# Antibody Fv variants against ribosomal protein uS9

The target is the bacterial small ribosomal subunit protein uS9: MKYYATGRRKTAIARVWLMPGEGKISINRREAEQYLTRPTNMKFVEQPLVETDTRESYDVWATARGGGLSGQAGAVRLGIARALIRINGEFRAPLKAAGHLSRDPRKKERKKYGRRGARARFQFSKR

The starting Fv, with its heavy (H:) and light (L:) chains each numbered sequentially: VH: QVQLVQSGAEVKKPGASVKVSCKASGYTSTSAILHWVRQAPGQGLEWMGYISQNGKFIKYNEKFRGKATMTSDTSASTAYMELSSLRSDDTAVYYCARLSFLDFKLSYWGQGTTVTVSS VL: DIVMTQSPSTLSASVGDRVTITCKASQDIYDNLAWYQQKPGKAPKLLISDASYLESGVPSRFSGSGSGTEFTLTISSLQPDDFATYFCQQDFEEVPTFGQGTKLEIK

Co-folded model of the target and the binder:
């Protein structure tokens, strides 16, 4: 029923839950548009749902901390994308092609994958 | 704001069926999810399943599959739960409930419908 | 299914007492726990979500704590309005489950 995932961007960390619903998005117990304030941040958060044609099919509940609002929007976006893949593995291809599975656009994140293993343990312990 | 009003109490004999209704007011979304929860006398709460207002998403607790049938009437903003082949252990208060999207918890509850099954 | 076990089943206390109710989950549910209050003939009322988040309109004498498998609801100074039955609920997995309830009675 609920599909859980985490997302990160720079120092921002998000925990994201999806469940069948009407397309409402909540961040830190506020409507996402109200929380994020800037339309560009709201649009960024919505993109994985738009790319999979599920914008009106799931409610999103998220918590975000650290970084600024732009970083938090990126963290929530990544968490939404990951949760969508748990719902339907066929969403992976369009989400990857649209760049929604990348935490950091720079190629140096490949080097941090081993450190992400340690940070994955960190992500696990944060839950 | 969101209010859930359920149909009145029912007294039934074993073997009969009953249909409980839950009418939502204060919103009009066709994708909204309505949960059903039962409480036998002096007992805790059991989640029975959910249905979206447009009927697109339905999930049953497997314990109640075959006993309960959930349907919806989108135009009337009303959900239904039918219980078939009633037995005395189906005696309970049946609640409908909705999540608040801000807390993702069952925040809005109907008043409950008491179903009594006695021979 | 995740089994939720509350203790005690019944608790007698006086106005002004500090009371504590415990809820144990059969597996790690992180902080996916809610507390409900139910008075006779009424629907449950959500008090606390996510183990410790106090819902709007709920008095500050209520608090929740815990994570993983053990959770606690505390009422710091019991008031007459607090005599009711309390349920915990997990919604970590697809089948949400409730504790069996703790009846809080006046002594």
């Amino acid at each position: 029923m609920k599909y859980y995932a985490t997302g990160r961007r720079k120092t921002a960390i998000a925990r994201v839950w999806l469940m069948p619903g009407e397309g409402k998005i909540s961040i830190n117990r506020r409507e996402a548009e109200q929380y994020l304030t800037r339309p560009t941040n709201m649009k960024f958060v919505e993109q994985p749902l738009v790319e999979t044609d599920t914008r009106e099919s799931y409610d999103v509940w998220a918590t975000a901390r650290g970084g600024g609002l732009s970083g938090q929007a990126g963290a929530v976006r990544l968490g939404i994308a990951r949760a969508l893949i748990r719902i339907n593995g066929e969403f992976r291809a369009p989400l990857k092609a649209a760049g929604h599975l990348s935490r950091d656009p720079r190629k140096k994140e490949r080097k941090k994958y081993g450190r992400r293993g340690a940070r994955a343990r960190f992500q696990f312990s944060k839950r | 704001q969101v209010q859930l009003v359920q149909s009145g109490a029912e007294v039934k004999k074993p073997g009969a069926s009953v249909k409980v209704s839950c009418k939502a007011s204060g919103y009009t979304s066709t994708s909204a999810i309505l949960h059903w929860v039962r409480q036998a006398p002096g007992q805790g709460l059991e989640w029975m399943g959910y249905i979206s207002q447009n009927g697109k998403f339905i999930k049953y607790n497997e314990k109640f599959r075959g006993k309960a049938t959930m349907t919806s009437d989108t135009s009337a903003s009303t959900a239904y739960m039918e219980l078939s082949s009633l037995r005395s252990d189906d005696t309970a208060v049946y609640y409908c409930a909705r999540l608040s999207f801000l807390d993702f918890k069952l925040s809005y509850w109907g008043q409950g419908t008491t179903v009594t099954v006695s021979s | 299914d995740i089994v939720m076990t509350q203790s005690p089943s019944t608790l007698s206390a006086s106005v002004g007492d500090r009371v504590t109710i415990t809820c144990k989950a059969s597996q790690d549910i992180y902080d996916n726990l809610a507390w409900y209050q139910q008075k006779p003939g009424k629907a449950p009322k959500l008090l606390i979500s996510d183990a410790s988040y106090l819902e709007s309109g709920v008095p500050s004498r209520f608090s929740g704590s815990g994570s993983g498998t053990e959770f606690t609801l505390t009422i710091s100074s019991l008031q007459p309005d607090d005599f009711a039955t309390y349920f915990c609920q997990q919604d970590f997995e697809e089948v949400p489950t409730f504790g069996q309830g703790t009846k809080l009675e006046i002594k």

All structures and binding outcomes here are computed predictions, not experimental measurements.

1. L:D50E, in CDR-L2, is computed to be neutral relative to the starting design, which remains the reference. L:Asp50 forms a salt bridge with target Arg29 and lies against target Trp61. Glutamate keeps the Trp61 contact but loses the bridge, perhaps because its extra methylene displaces the carboxylate. Keeping a charge does not guarantee keeping its partner, although the loss has no evident cost here.

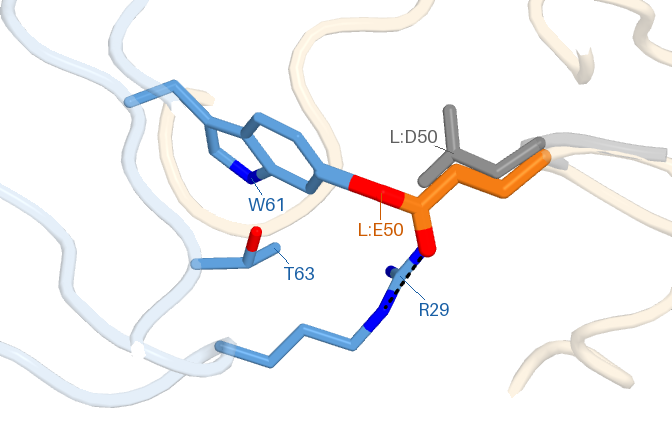
L:D50E with target Arg29, Trp61 and Thr63, showing the old side chain in gray, the new one in orange and the target residues in blue. Dashes in these pictures mark polar contacts in a single prediction; the text goes by what most predictions agree on, which may be fewer bonds.

2. L:D31E, in CDR-L1, leaves the predicted stability of the complex about the same and is not kept. L:Asp31 only grazes target Arg15, whereas the longer glutamate reaches it and forms a salt bridge. A new ion pair need not bring a net gain: the cost of removing water from both charges and ordering the side chains may offset the attraction.

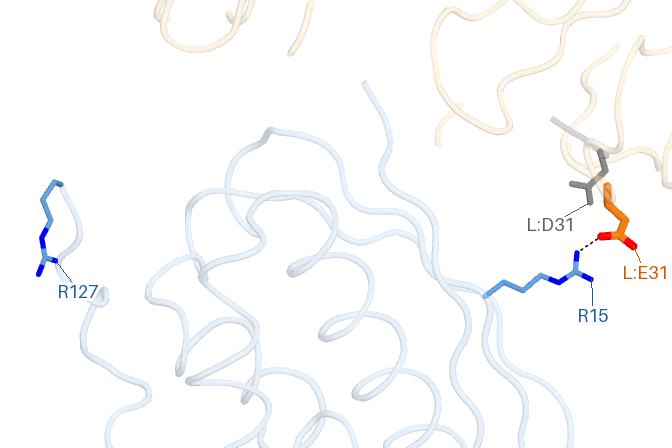
L:D31E with target Arg15 and Arg127.

3. H:S31R, in CDR-H1, is predicted to stabilize the complex, and this mutant becomes the reference. Serine touches target Glu22. Arginine preserves that contact and extends to target Glu56, resting against it and hydrogen bonding to its backbone. Both glutamates lie in loops, and a long, positively charged donor plausibly suits this acidic patch because it can span them.

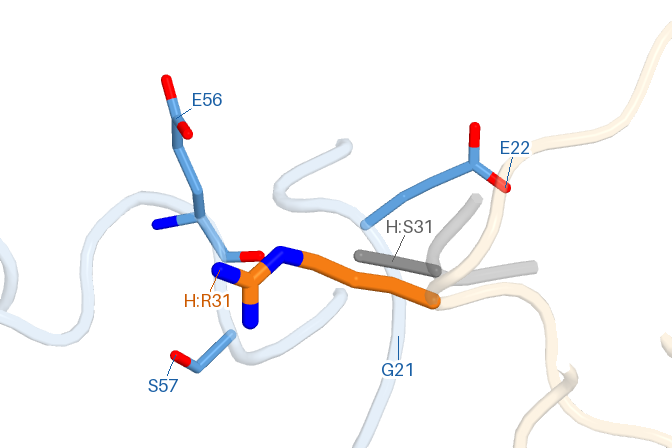
H:S31R with target Gly21, Glu22, Glu56 and Ser57.

4. For H:Y27F, also in CDR-H1, the computed effect is negligible, so tyrosine stays. H:Tyr27 only brushes target Glu22 and Lys24, and phenylalanine, lacking the hydroxyl, has no consistent contact with the target. Elsewhere, H:Arg98 comes near the like charge of target Lys24, and H:Tyr50 loses contact with target Met19. These shifts appear to be tolerated.

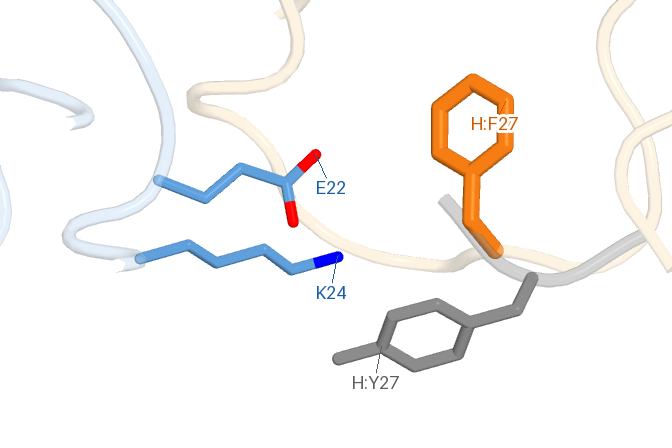
H:Y27F with target Glu22 and Lys24.

5. The CDR-H1 replacement H:A32Y is computed to be unfavorable and is dropped. Tyrosine, like alanine, makes only marginal contact with target Glu22. Meanwhile H:Ser29 loses its contact with that glutamate, and H:Arg31 loses its hydrogen bond to the backbone of target Glu56. The bulky ring probably disturbs its neighbors in the loop, and a salt bridge that appears between L:Asp31 and target Arg15 does not seem to compensate.

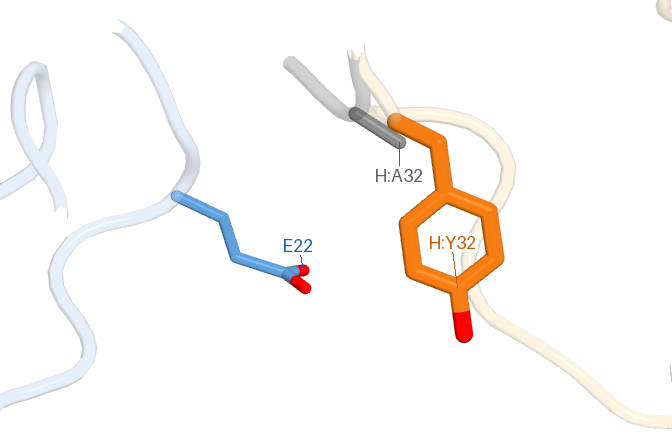
H:A32Y with target Glu22.

6. H:F104I, in CDR-H3, is predicted to destabilize the complex severely, and the reference stands. H:Phe104 nestles among the target strand residues Lys2, Trp17, Met19, Asp59 and Trp61, while its backbone hydrogen bonds to Lys2. The mutant cannot be placed reliably on the target, so its contacts are unknown. Isoleucine is also hydrophobic, but it is smaller and branched, which suggests that this site needs the size and flat shape of the ring.

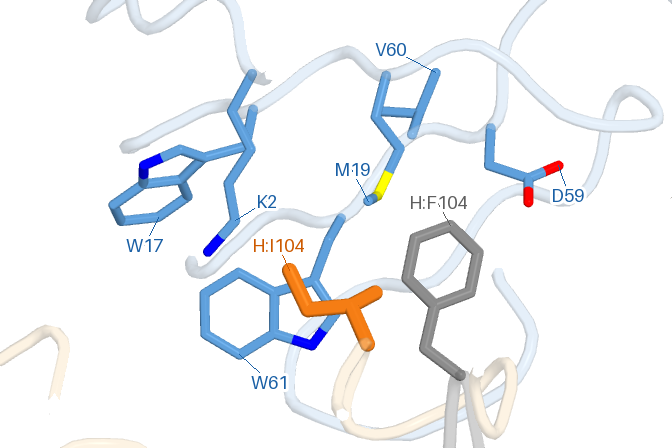
H:F104I with target Lys2, Trp17, Met19, Asp59, Val60 and Trp61.

7. With H:Y50F, in CDR-H2, predicted binding is essentially unchanged, and the replacement is not adopted. Tyrosine contacts target Met1, Met19 and Pro20, of which phenylalanine retains only Met1. The backbone hydrogen bond from H:Phe104 to target Lys2 also disappears. Despite these losses, the hydroxyl seems dispensable when an aromatic ring still faces this nonpolar patch.

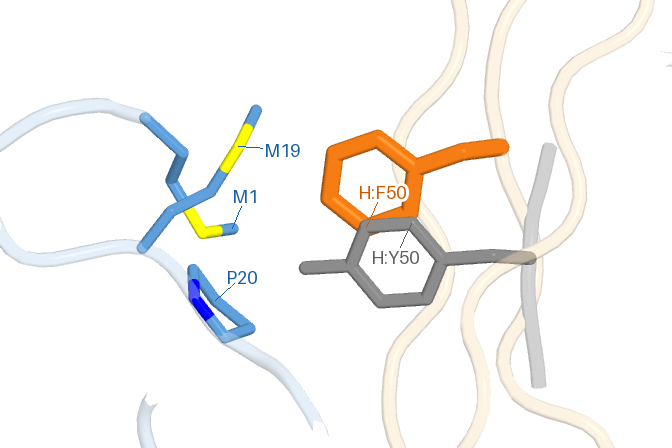
H:Y50F with target Met1, Met19 and Pro20.

8. H:F101A, in CDR-H3, is computed to be strongly unfavorable and is discarded. H:Phe101 lies across target Lys24, Ile25, Ser26 and Glu31. No trustworthy arrangement of the complex emerges for the alanine mutant, so the explanation rests on the original contacts. A methyl group presumably cannot cover the surface that the ring occupies.

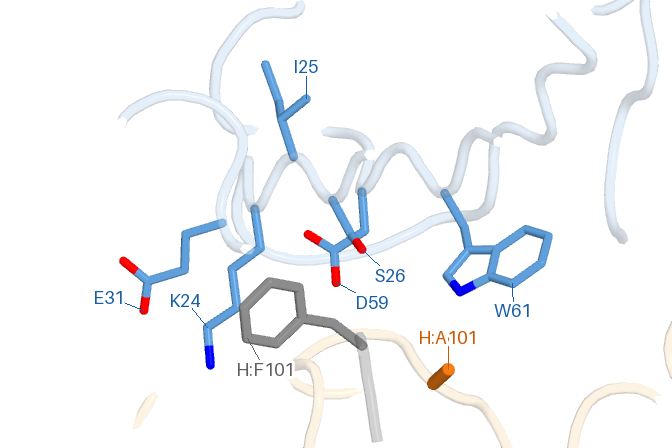
H:F101A with target Lys24, Ile25, Ser26, Glu31, Asp59 and Trp61.

9. At the same position, H:F101H is predicted to be neutral, and the reference keeps phenylalanine. Histidine still touches target Lys24 and Glu31 but no longer packs against Ile25 and Ser26. It hydrogen bonds to target Glu31 and, through its backbone, to target Ser26, while H:Phe104 gains contact with target Val60. These interactions may make up for the smaller ring.

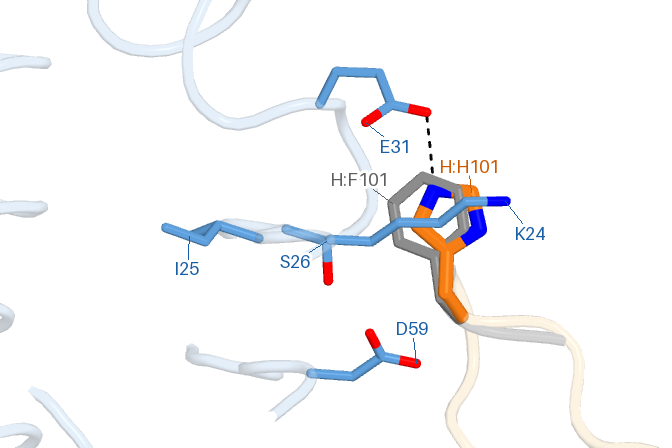
H:F101H with target Lys24, Ile25, Ser26, Glu31 and Asp59.

10. H:F101Y makes no appreciable difference to computed stability and is not carried forward. Tyrosine preserves all the packing of phenylalanine and adds the same hydrogen bonds as histidine. H:Tyr27 also gains a hydrogen bond to target Glu22, and H:Phe104 touches target Val60. Taken together, the replacements at H:101 suggest that a ring is what matters, with extra polar contacts adding little.

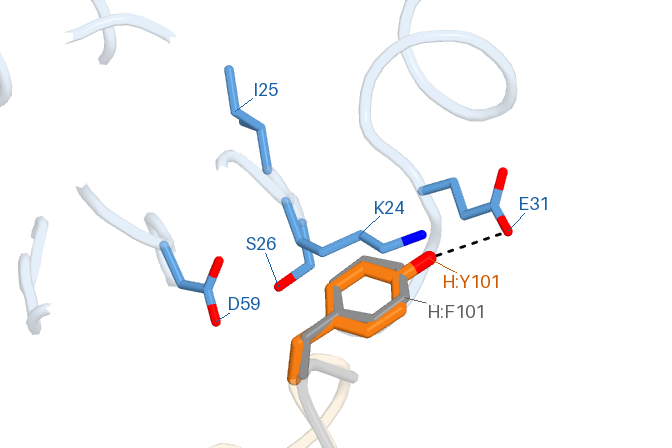
H:F101Y with target Lys24, Ile25, Ser26, Glu31 and Asp59.

11. The prediction for L:D91E, in CDR-L3, is a large destabilization, so aspartate is retained. L:Asp91 sits against target Lys2 and forms a salt bridge with it, and this is the same lysine that H:Phe104 engages. The mutant's position on the target is too uncertain for contacts to be assigned. Since the charge is unchanged, geometry is the likely cause: this spot may have no room for an additional methylene.

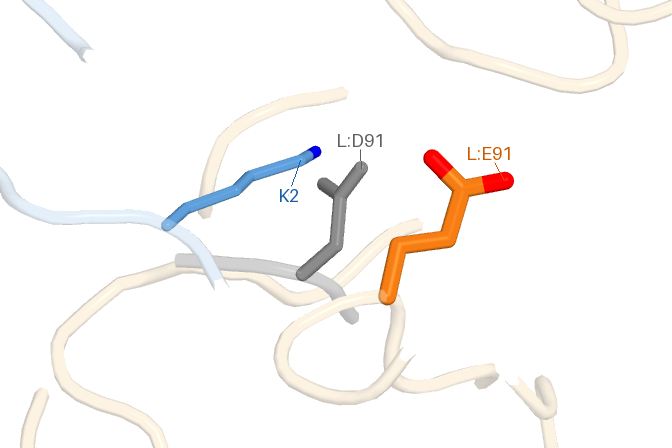
L:D91E with target Lys2.

12. L:N32D, in CDR-L1, is computed to be neither favorable nor unfavorable and is left out. Asparagine rests against target Trp17, whereas aspartate gives up that contact and only skims target Lys2, without forming a salt bridge. That lysine also loses its packing with L:Asp91 and its hydrogen bond to the H:Phe104 backbone. The contacts do not explain why these losses are tolerated.

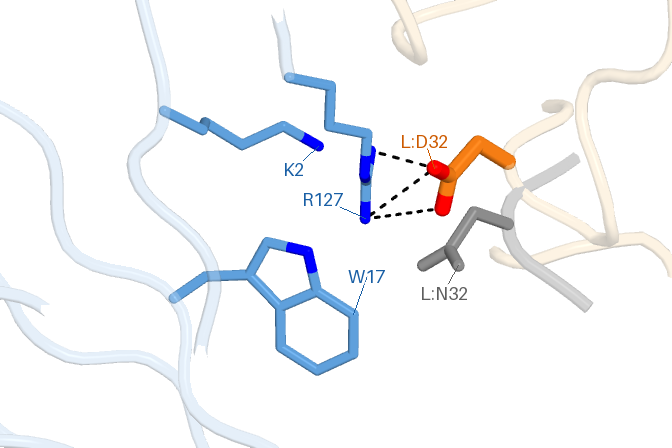
L:N32D with target Lys2, Trp17 and Arg127.

13. L:Y30I, also in CDR-L1, is computed to be favorable and joins H:S31R in the reference. Tyrosine contacts target Arg15, while isoleucine contacts both Arg15 and Tyr4 on the target's strands. Farther away, H:Ile33 gains contact with target Met19, and H:Asp103 forms a salt bridge with target Arg29. The more compact side chain may let the whole Fv settle better, so the benefit need not be local.

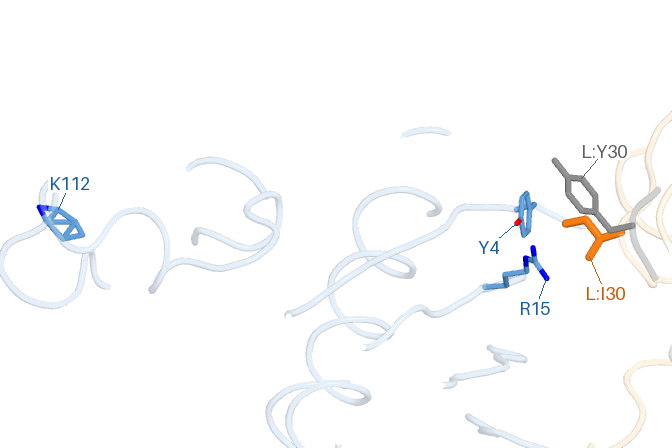
L:Y30I with target Tyr4, Arg15 and Lys112.

14. Predicted stability holds steady with H:Y27I, in CDR-H1, and the reference is unchanged. In the current reference, H:Tyr27 lies against target Glu22 and hydrogen bonds to both Glu22 and Lys24. Isoleucine makes no lasting contact with the target, although H:Ala32 now meets Glu22. Since phenylalanine is tolerated too, the tyrosine's hydrogen bonds probably contribute little.

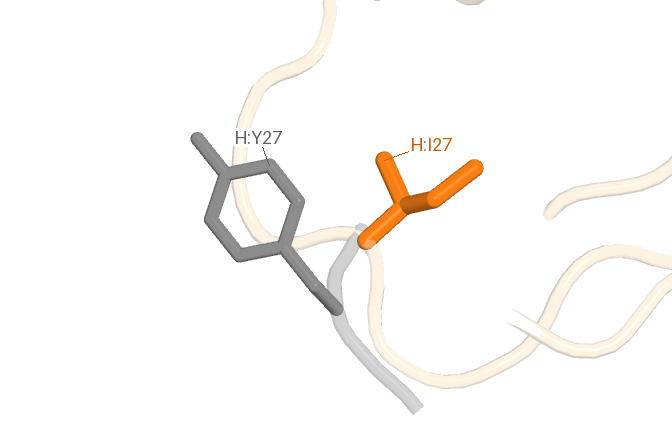
H:Y27I, with the old binder overlaid on the new pose and no target residue near enough to be drawn.

15. H:I33V, in CDR-H1, is predicted to stabilize the complex and is added to the reference. Isoleucine contacts target Met19 and Pro20. Valine, one carbon smaller, keeps only Pro20, and H:His35 now reaches Met19, so trimming the side chain may allow a neighbor to fit more closely. L:Ile30 also loses contact with target Tyr4, suggesting that this contact is not essential.

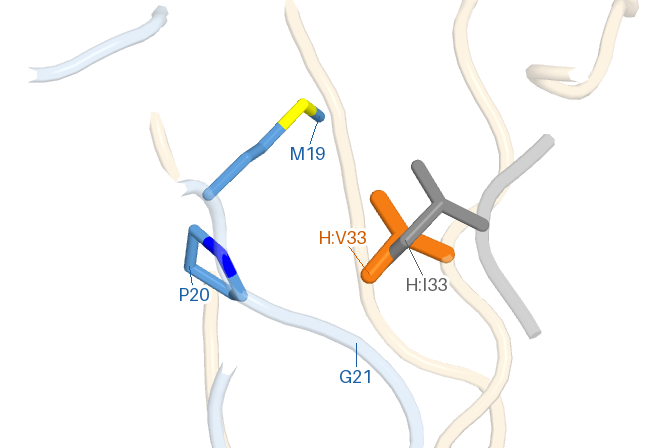
H:I33V with target Met19, Pro20 and Gly21.

16. H:Y50R, in CDR-H2, is computed to be highly unfavorable and is not kept. Tyrosine covers target Met1, Met19 and Pro20, whereas arginine touches only Pro20. The surrounding packing loosens as well: H:Val33 parts from target Pro20, H:His35 from Met19, and framework H:Trp47 from Met1. A charged group probably suits this nonpolar cluster poorly, and gains elsewhere, including a salt bridge between L:Glu55 and target Arg29, do not appear to offset that.

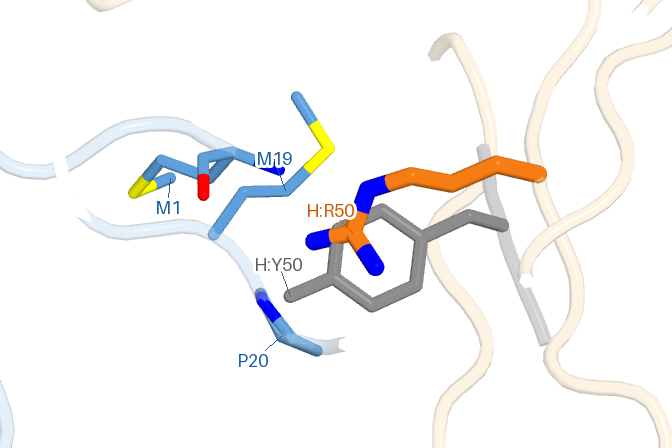
H:Y50R with target Met1, Met19 and Pro20.

The best design overall is mutant 15, which carries H:S31R/H:I33V/L:Y30I and is predicted to form a far more stable complex than the starting design. Its sequence is: VH: QVQLVQSGAEVKKPGASVKVSCKASGYTSTRAVLHWVRQAPGQGLEWMGYISQNGKFIKYNEKFRGKATMTSDTSASTAYMELSSLRSDDTAVYYCARLSFLDFKLSYWGQGTTVTVSS VL: DIVMTQSPSTLSASVGDRVTITCKASQDIIDNLAWYQQKPGKAPKLLISDASYLESGVPSRFSGSGSGTEFTLTISSLQPDDFATYFCQQDFEEVPTFGQGTKLEIK

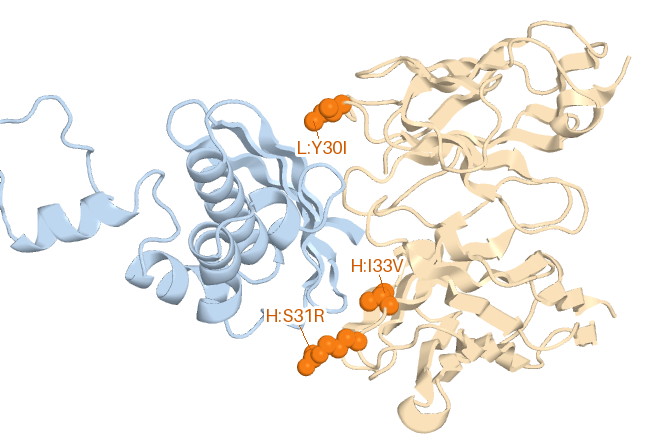
The whole final complex, with the target in pale blue, the binder in pale orange and the side chains that differ from the start as orange spheres.

Against this target, the predictions favor an interface carried by aromatic side chains and a closely fitted charge. They call for phenylalanine at H:104, against target Trp17, Met19 and Trp61, and for the short aspartate at L:91, paired with target Lys2. At H:101, beside target Lys24 and Glu31, phenylalanine, tyrosine and histidine serve about equally. At H:50, facing target Met1 and its nonpolar neighbors, either tyrosine or phenylalanine suits.

Around this core, the predictions favor arginine at H:31 for the acidic loops bearing target Glu22 and Glu56, and compact hydrophobic residues at H:33 (valine) and L:30 (isoleucine). H:27, L:31, L:32 and L:50 tolerate the replacements tried without benefiting from them. The changes to avoid are removing the ring at H:101 or H:104, lengthening the acid at L:91, placing a positive charge at H:50 and putting a bulky ring at H:32.